# Designing against the N-terminal face of YvoA: a helical minibinder, edit by edit

## The site and the starting interface

The target is YvoA, an HTH-type transcriptional repressor from Oscillospiraceae; the sequence used may be one domain of it. The site sets a mixed chemical problem. One stretch of loop is rich in proline and other nonpolar residues, which offer surface to cover but few side chains to hydrogen-bond. Beside it, a turn between helices exposes backbone groups and asparagine side chains, which call for polar partners. A binder has to serve both surfaces at once.

All structures and rankings here were computed by a structure prediction model, and no experiment has confirmed them.

Target sequence: MHWSFSPDIPIYIQIIEQLEQMIVSGMLSPGDRLLSVREFAAEAGVNPNTMQKALTELEKKGVVSSQRTLGRFVTDDPMKLSELREEMAQKEITSFLGAMKRLGYTRSEVVALLNENKDAALRQTEKGADL

Starting binder, a minibinder of three helices: SAREAAERELVDYLGRRIVDAFAPPDASPAEKEAIFERWKPNQWLDYKAFRRETGDPEAAGRELLRVNGLSDETIDEVIAEARRRQQ

Co-folded model of the target and the binder:
């Protein structure tokens, strides 16, 4: 696993964000067993207490569950996973619109640009055999 | 810069106190040094985030110690020692 940290916000918040990204992208699948706190901390180069703080916050959100003798697991609750994905998408939209506003774009100009780039990097729906 | 060098010395000292508090209890001096070097880049990044937020090196140092799990009482002791060393 590759961790990348910046000096902009506390590292435990960045750990939360990176784990959420991995869960939503499917790099960590529903029901997957997570590395232990110590294994994650060693891999990330951080104090286990910093990693513990991040994992505790994910447990509070319901994104991760703890089973006392079995470890921690990615939630397999499809509602929690859908809520997480929607939250992350909204955060990206807000960040994108803020950046576009700083560049001087209006809402309608942003929509026009998105329409011109409708084949950009998003995964497209496969047409399937009947289309 | 002299300010950045002083802050790096502060953070290095705080990082060693963090290792002393949380390294395995039977870790040798060599093992503690390896842990310190492994955590050092990220302790510095974390300090810089707190430094931007607080605007004050001592306040940032306190936040760094707190996020690493030290109690307020231990933080006060560590910061008092850091002041004497910076003197």

In the starting model, the binder's helix 2 did most of the work. Its W39 packed on target V46, N47 and P48 and hydrogen-bonded to the backbone of V46. N42 reached the backbone of A44 and G45, D46 reached the backbone of I11, and L45 covered F5 and P7. Further along, A49 paired backbone to backbone with P7, F50 packed on P10, and R52 formed a salt bridge with D8. From helix 3, V67 packed on Y12 and K53, while N68 hydrogen-bonded to N47 and N49.

## The helix 1 edge and the ends of helix 2

The first candidate changed F to E at position 22, on the binder's helix 1. The old phenylalanine made only slight contact with target N47 and N49. The candidate ranked lower than the starting design, which remained the incumbent. In the model E22 gained a hydrogen bond to N49, so the listed contacts do not explain the drop.

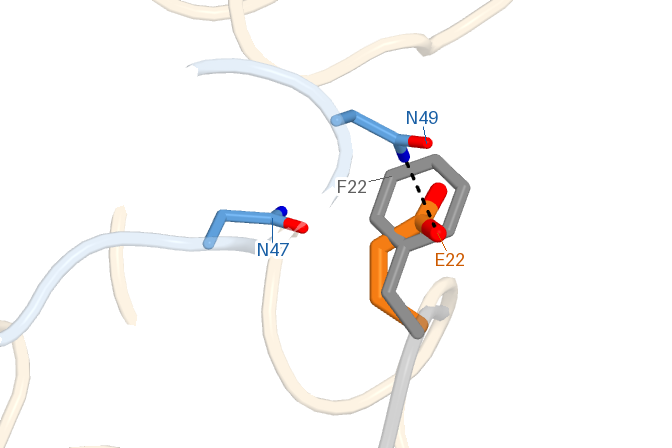
Close-up of F to E at position 22, with the old side chain in gray, the new one in orange and target residues N47 and N49 in blue. Dashes in these pictures mark polar contacts in a single prediction; only those that persist from model to model count as bonds in the text.

The next candidate carried two edits in helix 2: R to G at position 38 and A to P at position 49. R38 lightly touched target A42 and G45, while A49 packed on I9 and P10 and shared a backbone hydrogen bond with P7. The candidate scored far below the incumbent, and the model gave no reliable placement for it. Proline is poorly tolerated within a helix, which may have mattered at position 49, but the two edits were not separated.

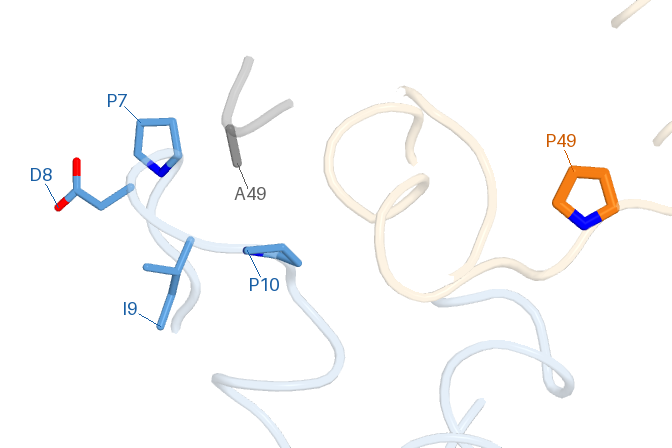
Close-up of A to P at position 49, laid onto the earlier design's pose, with target residues P7, D8, I9 and P10 drawn.

## Position 46 at the I11 contact

A single edit followed, D to Y at position 46. The aspartate sat in the middle of helix 2, packing on target I11 and hydrogen-bonding to its backbone. With tyrosine there, the candidate ranked far lower, and its pose could not be trusted enough to read new contacts. A likely reason is that a bulky aromatic ring does not fit where a small acid had been.

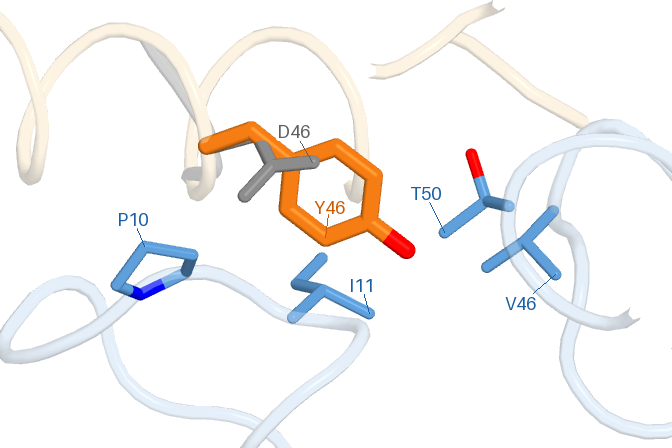
Close-up of D to Y at position 46, laid onto the earlier design's pose, with target residues P10, I11, V46 and T50 drawn.

The same position was then changed from D to M, again removing the aspartate that held the backbone of I11. This candidate also scored far below the incumbent. Here the contacts could be read: M46 packed on target P10, I11 and T50, L45 gained I11, and E53 gained P10. In exchange, L45 lost F5, K48 lost P7, and A49 lost its backbone hydrogen bond with P7. Methionine offers nonpolar contact but cannot replace aspartate's charge or its hydrogen bond, which probably outweighed the added packing.

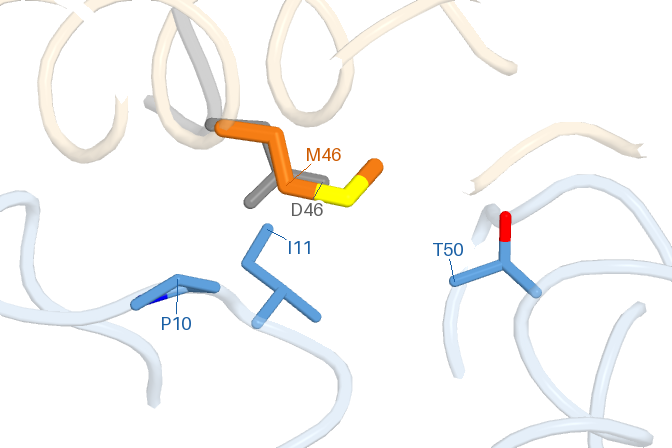
Close-up of D to M at position 46, with target residues P10, I11 and T50 drawn.

## The helix interior and the F5–P7 contact

Two edits came together in the next candidate: L to F at position 14 in helix 1, and Y to F at position 47 in helix 2. Neither old residue had a steady contact with the target. The candidate ranked higher and became the incumbent, so F14 and F47 were carried forward. Neither phenylalanine gained a steady target contact either. The contacts therefore leave the improvement unexplained, and it belongs to the pair.

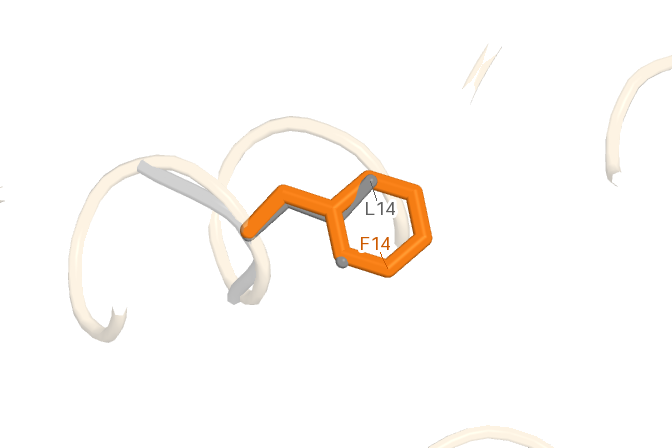
Close-up of L to F at position 14, where no target residue is close enough to be drawn.

Attention moved to position 45, where L was changed to R. The leucine packed on target F5 and P7, at the nonpolar end of the site. The candidate scored far below the incumbent, with no dependable pose. Placing a positive charge against a phenylalanine and a proline, in place of a nonpolar side chain, is the probable cost.

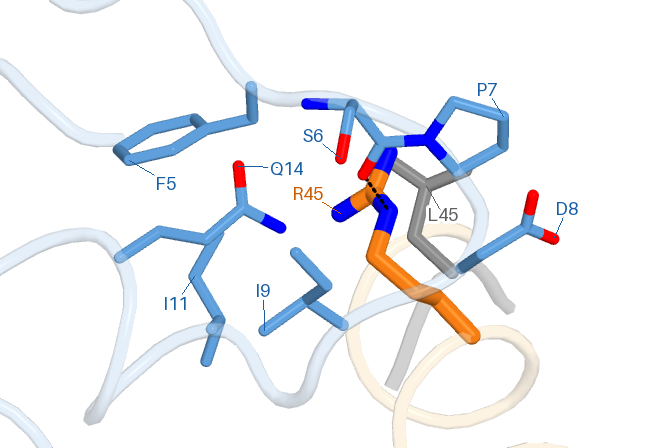
Close-up of L to R at position 45, with target residues including F5, P7, D8 and I11 drawn.

Four helix 2 edits were then combined: R to F at position 38, L to F at 45, A to L at 49 and F to P at 50. The old residues lightly touched G45, covered F5 and P7, contacted P7, I9 and P10, and packed on P10, respectively. This candidate ranked far lower and its placement was unreliable. Proline inside the helix is one plausible cause, though any of the four could have contributed. The result does not show how phenylalanine at position 45 would fare alone.

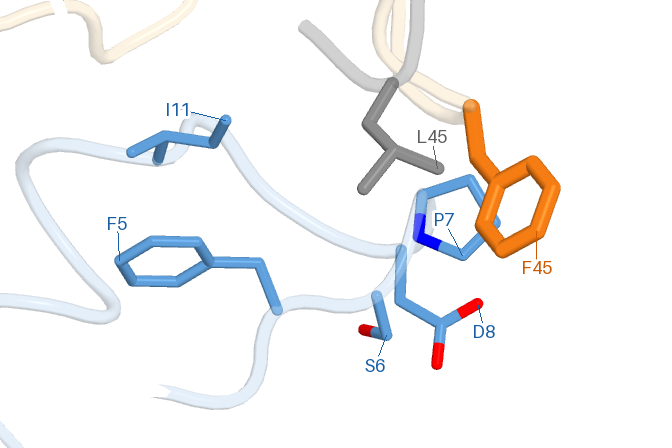
Close-up of L to F at position 45, laid onto the earlier design's pose, with target residues F5, S6, P7, D8 and I11 drawn.

## Position 18 beside N47

On helix 1, I was changed to G at position 18, where the isoleucine made a slight contact with target N47. The candidate ranked far lower than the incumbent, and the model found no trustworthy pose. Glycine removes the whole side chain and loosens a helix, which may have cost more than the small contact would suggest.

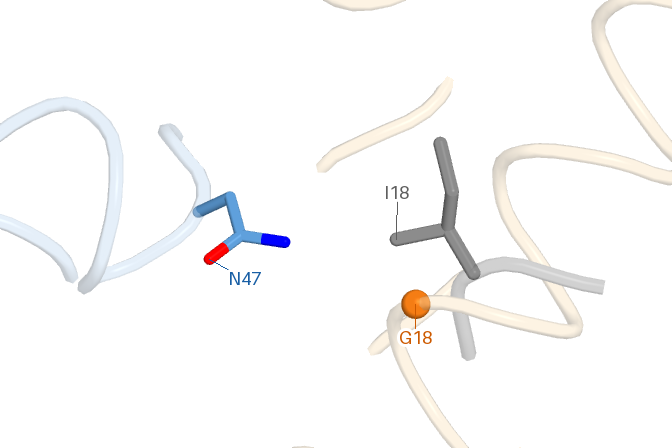
Close-up of I to G at position 18, with target residue N47 drawn.

Position 18 changed again in a group of four: I to K at 18, F to N at 22, R to E at 38 and L to K at 45. The first two old residues sat lightly against N47, with F22 also near N49. R38 grazed G45, and L45 packed on F5 and P7. The candidate scored far below the incumbent, again without a reliable pose. Lysine at position 45 puts a charge on the same nonpolar contact as arginine did, a likely contributor, but the other three edits cannot be cleared.

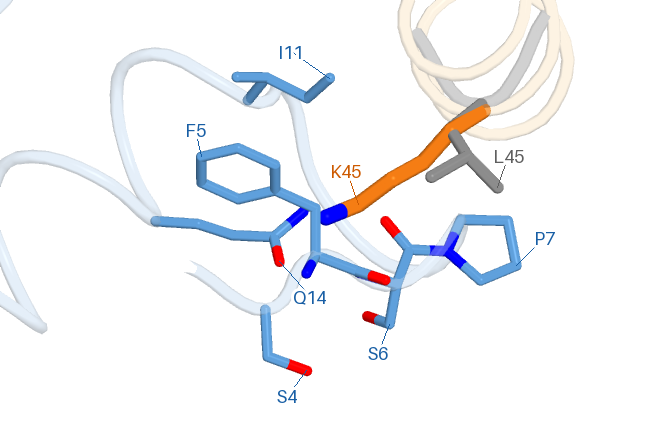
Close-up of L to K at position 45, laid onto the earlier design's pose, with target residues including F5, P7 and I11 drawn.

The next candidate made one edit, I to T at position 18, at the same slight contact with N47. It ranked higher, and T18 joined F14 and F47 in the new incumbent. T18 still only grazed N47. Elsewhere, the binder's R38 gained a hydrogen bond to the backbone of target A42 and packed on G45, while N68 lost a hydrogen bond to N47. Threonine's polarity may suit a position beside an asparagine, but the contacts at position 18 itself hardly changed.

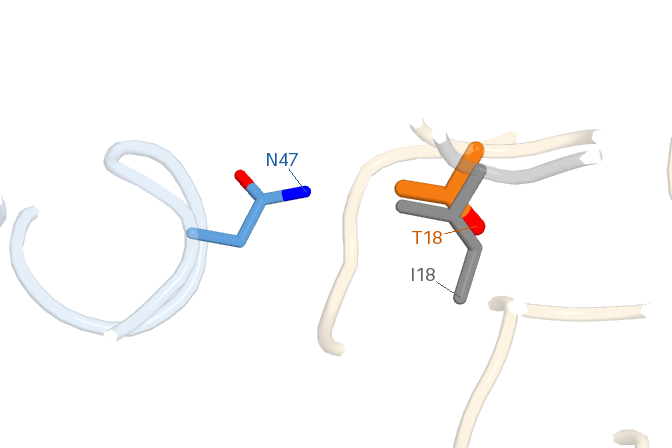
Close-up of I to T at position 18, with target residue N47 drawn.

## The P10 contact and the A42–G45 backbone

At position 50, near the far end of helix 2, F was changed to Y. The phenylalanine packed on target P10. The candidate scored level with the incumbent, which was kept. Y50 packed on P10 as well, while V67 on helix 3 lost its contact with Y12. Both residues are aromatic, which probably explains why the exchange was so nearly neutral.

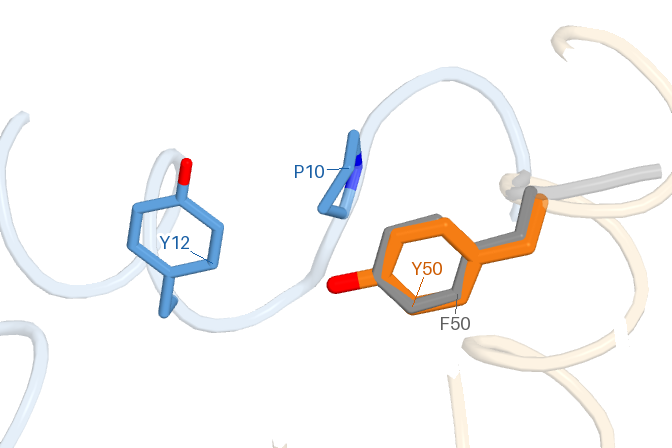
Close-up of F to Y at position 50, with target residues P10 and Y12 drawn.

R was then changed to N at position 38, at the start of helix 2. In the incumbent this arginine hydrogen-bonded to the backbone of target A42 and E43 and packed on G45. The candidate ranked lower, and the arginine stayed. N38 made only light contact with A42 and G45. Asparagine is shorter and uncharged, so it was probably less able to keep the arginine's contacts.

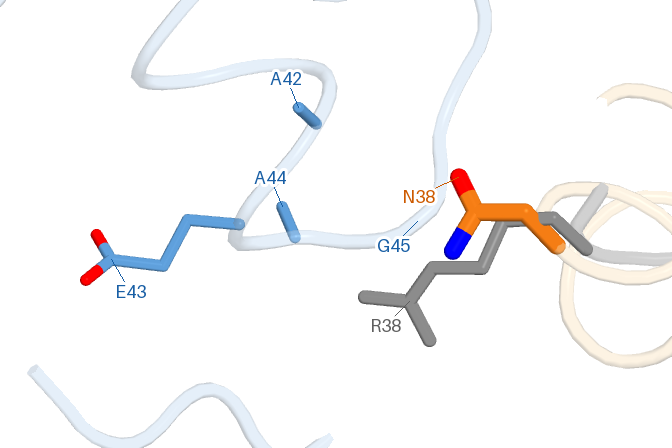
Close-up of R to N at position 38, with target residues A42, E43, A44 and G45 drawn.

## Contacts shared across the three helices

The next candidate carried four edits: F to E at position 22, P to A at 25, K to L at 48 and F to Y at 50. F22 lay lightly against target N47 and N49, P25 sat in a loop without steady contact, K48 packed on P7, and F50 packed on P10. The candidate scored above the incumbent, and all four edits were carried forward. E22 now hydrogen-bonded to both N47 and N49, L48 and Y50 kept their predecessors' contacts, and A25 touched nothing steadily. There were losses too: R38's hydrogen bond to the A42 backbone, V67's packing on Y12 and N68's backbone hydrogen bond to N47. A nonpolar leucine plausibly suits P7, but the gain belongs to the set. In earlier backgrounds, E22 alone had ranked lower and Y50 alone had ranked level.

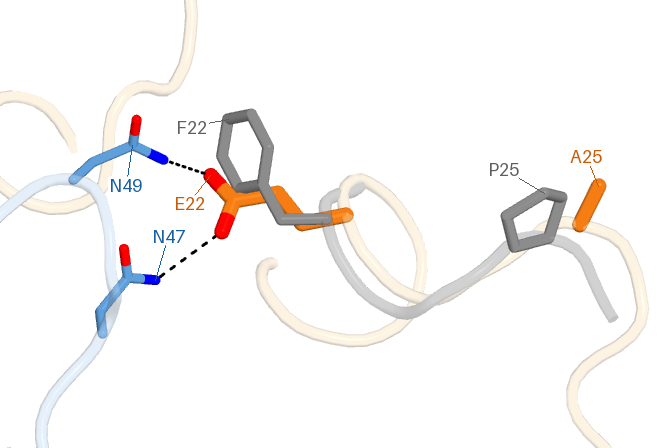
Close-up of F to E at position 22 and P to A at position 25, with target residues N47 and N49 drawn.

Another group of four followed: R to T at position 38, W to I at 39, L to R at 48 and V to Q at 67. R38 lightly touched A42 and G45. W39 packed on V46, N47 and P48 and hydrogen-bonded to the V46 backbone. L48 packed on P7, and V67 on T50. The candidate ranked far lower, with no confident placement. Isoleucine has neither tryptophan's aromatic surface nor its hydrogen-bonding side chain, a probable part of the cost, though the edits were not tested apart.

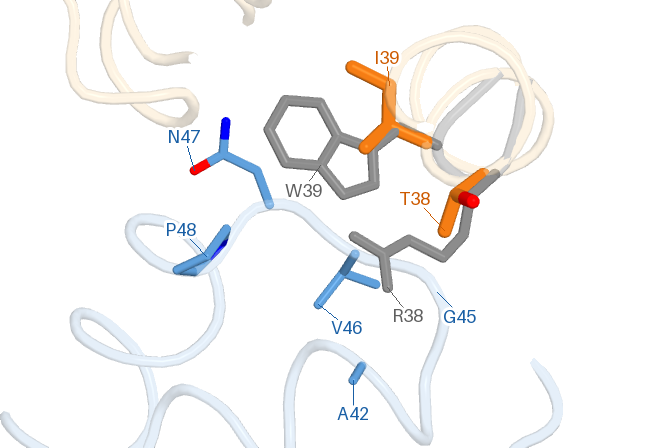
Close-up of W to I at position 39 and R to T at position 38, laid onto the earlier design's pose, with target residues A42, G45, V46, N47 and P48 drawn.

Two edits, N to V at position 42 and V to A at 67, then touched helices 2 and 3. N42 packed on target F5, I11 and V46 and hydrogen-bonded to the backbone of A44 and G45, while V67 packed on T50. The candidate scored far below the incumbent. The binder shifted in the model, and neither new residue kept a steady contact. Valine's side chain cannot form the hydrogen bonds that asparagine made, which probably weakened the predicted hold, but the alanine edit may also have contributed.

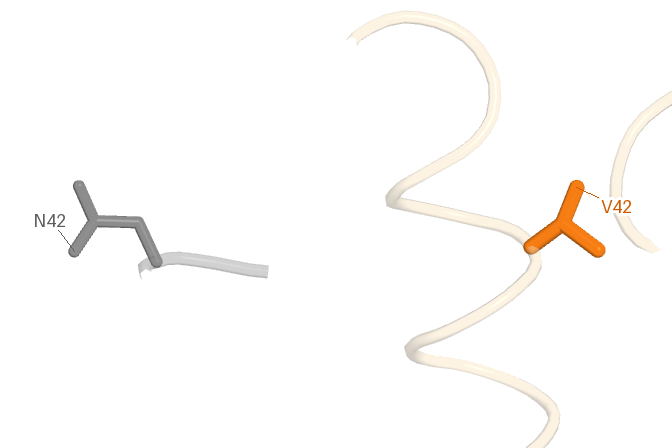
Close-up of N to V at position 42, with the old binder laid onto the new pose and no target residue close enough to be drawn.

The following pair was E to D at position 22 and E to N at position 53. E22 hydrogen-bonded to target N47 and N49, and E53 packed on P10. The candidate ranked far lower than the incumbent, and its pose was not reliable. Aspartate keeps the charge but is shorter, so it may not reach the two asparagines. The share due to position 53 is unknown.

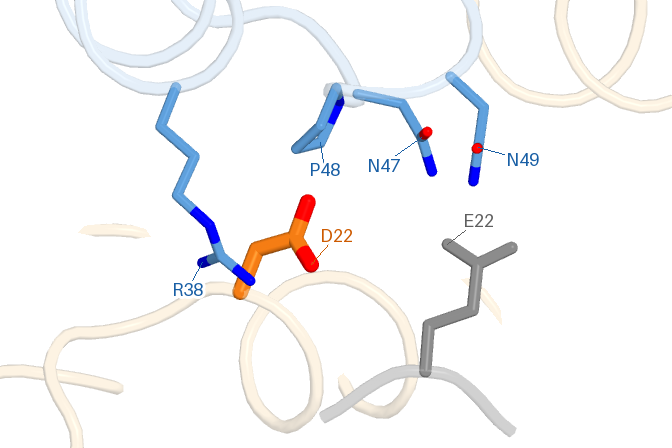
Close-up of E to D at position 22, laid onto the earlier design's pose, with target residues R38, N47, P48 and N49 drawn.

Another pair changed W to F at position 39 and N to Y at position 68. W39 held the V46 backbone and packed on V46, N47 and P48. N68 packed on N47 and made a backbone hydrogen bond to N49. The candidate scored far below the incumbent, without a dependable pose. Phenylalanine is aromatic but has no hydrogen-bonding group in its side chain, which may explain part of the drop. The bulkier tyrosine on helix 3 could account for the rest.

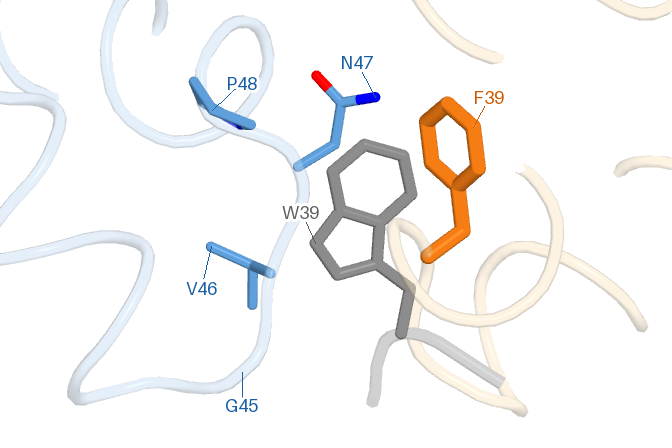
Close-up of W to F at position 39, laid onto the earlier design's pose, with target residues G45, V46, N47 and P48 drawn.

The overall best was therefore the candidate that brought in E22, A25, L48 and Y50, on top of F14, F47 and T18. It ranked far higher than the starting design, and its predicted interface is confident.

Final binder: SAREAAERELVDYFGRRTVDAEAPADASPAEKEAIFERWKPNQWLDFLAYRRETGDPEAAGRELLRVNGLSDETIDEVIAEARRRQQ

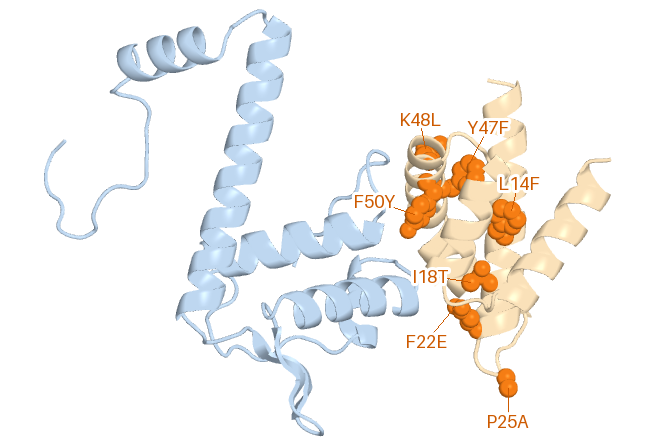
The whole final complex, with the target in pale blue, the binder in pale orange and the side chains that differ from the start as orange spheres.

## What this target wants from a binder

The predictions favor a helix 2 that alternates polar anchors with nonpolar cover. The clearest anchor is position 46, where a small acid holds the backbone of target I11; tyrosine and methionine each ranked far lower as single edits. W39 and N42 appear to do similar work at the V46 and A44–G45 backbone. Their replacements all ranked far lower, though always alongside other edits.

Against F5 and P7, position 45 favors leucine, and a positive charge there should be avoided. Leucine at position 48 also fits P7, but it arrived in a group. Position 49 favors a small residue beside P7, I9 and P10, with the doubt that its replacements were never tested alone. Position 50 accepts either phenylalanine or tyrosine on P10. Proline within this helix is best avoided, as both candidates that had it ranked far lower.

Around N47 and N49, the evidence is more conditional. Glutamate at position 22 ranked lower alone but belonged to the best set, so its value may depend on its surroundings. Position 18 favors threonine over isoleucine, and glycine is a poor choice. Arginine at position 38 outranked asparagine, yet its backbone contact is absent from the final interface. On helix 3, V67 against T50 and N68 beside N47 and N49 are worth keeping, although their replacements were tested only in groups.

Finally, F14 and F47 show that residues without steady target contact can still move a predicted ranking, for reasons the contacts do not reveal.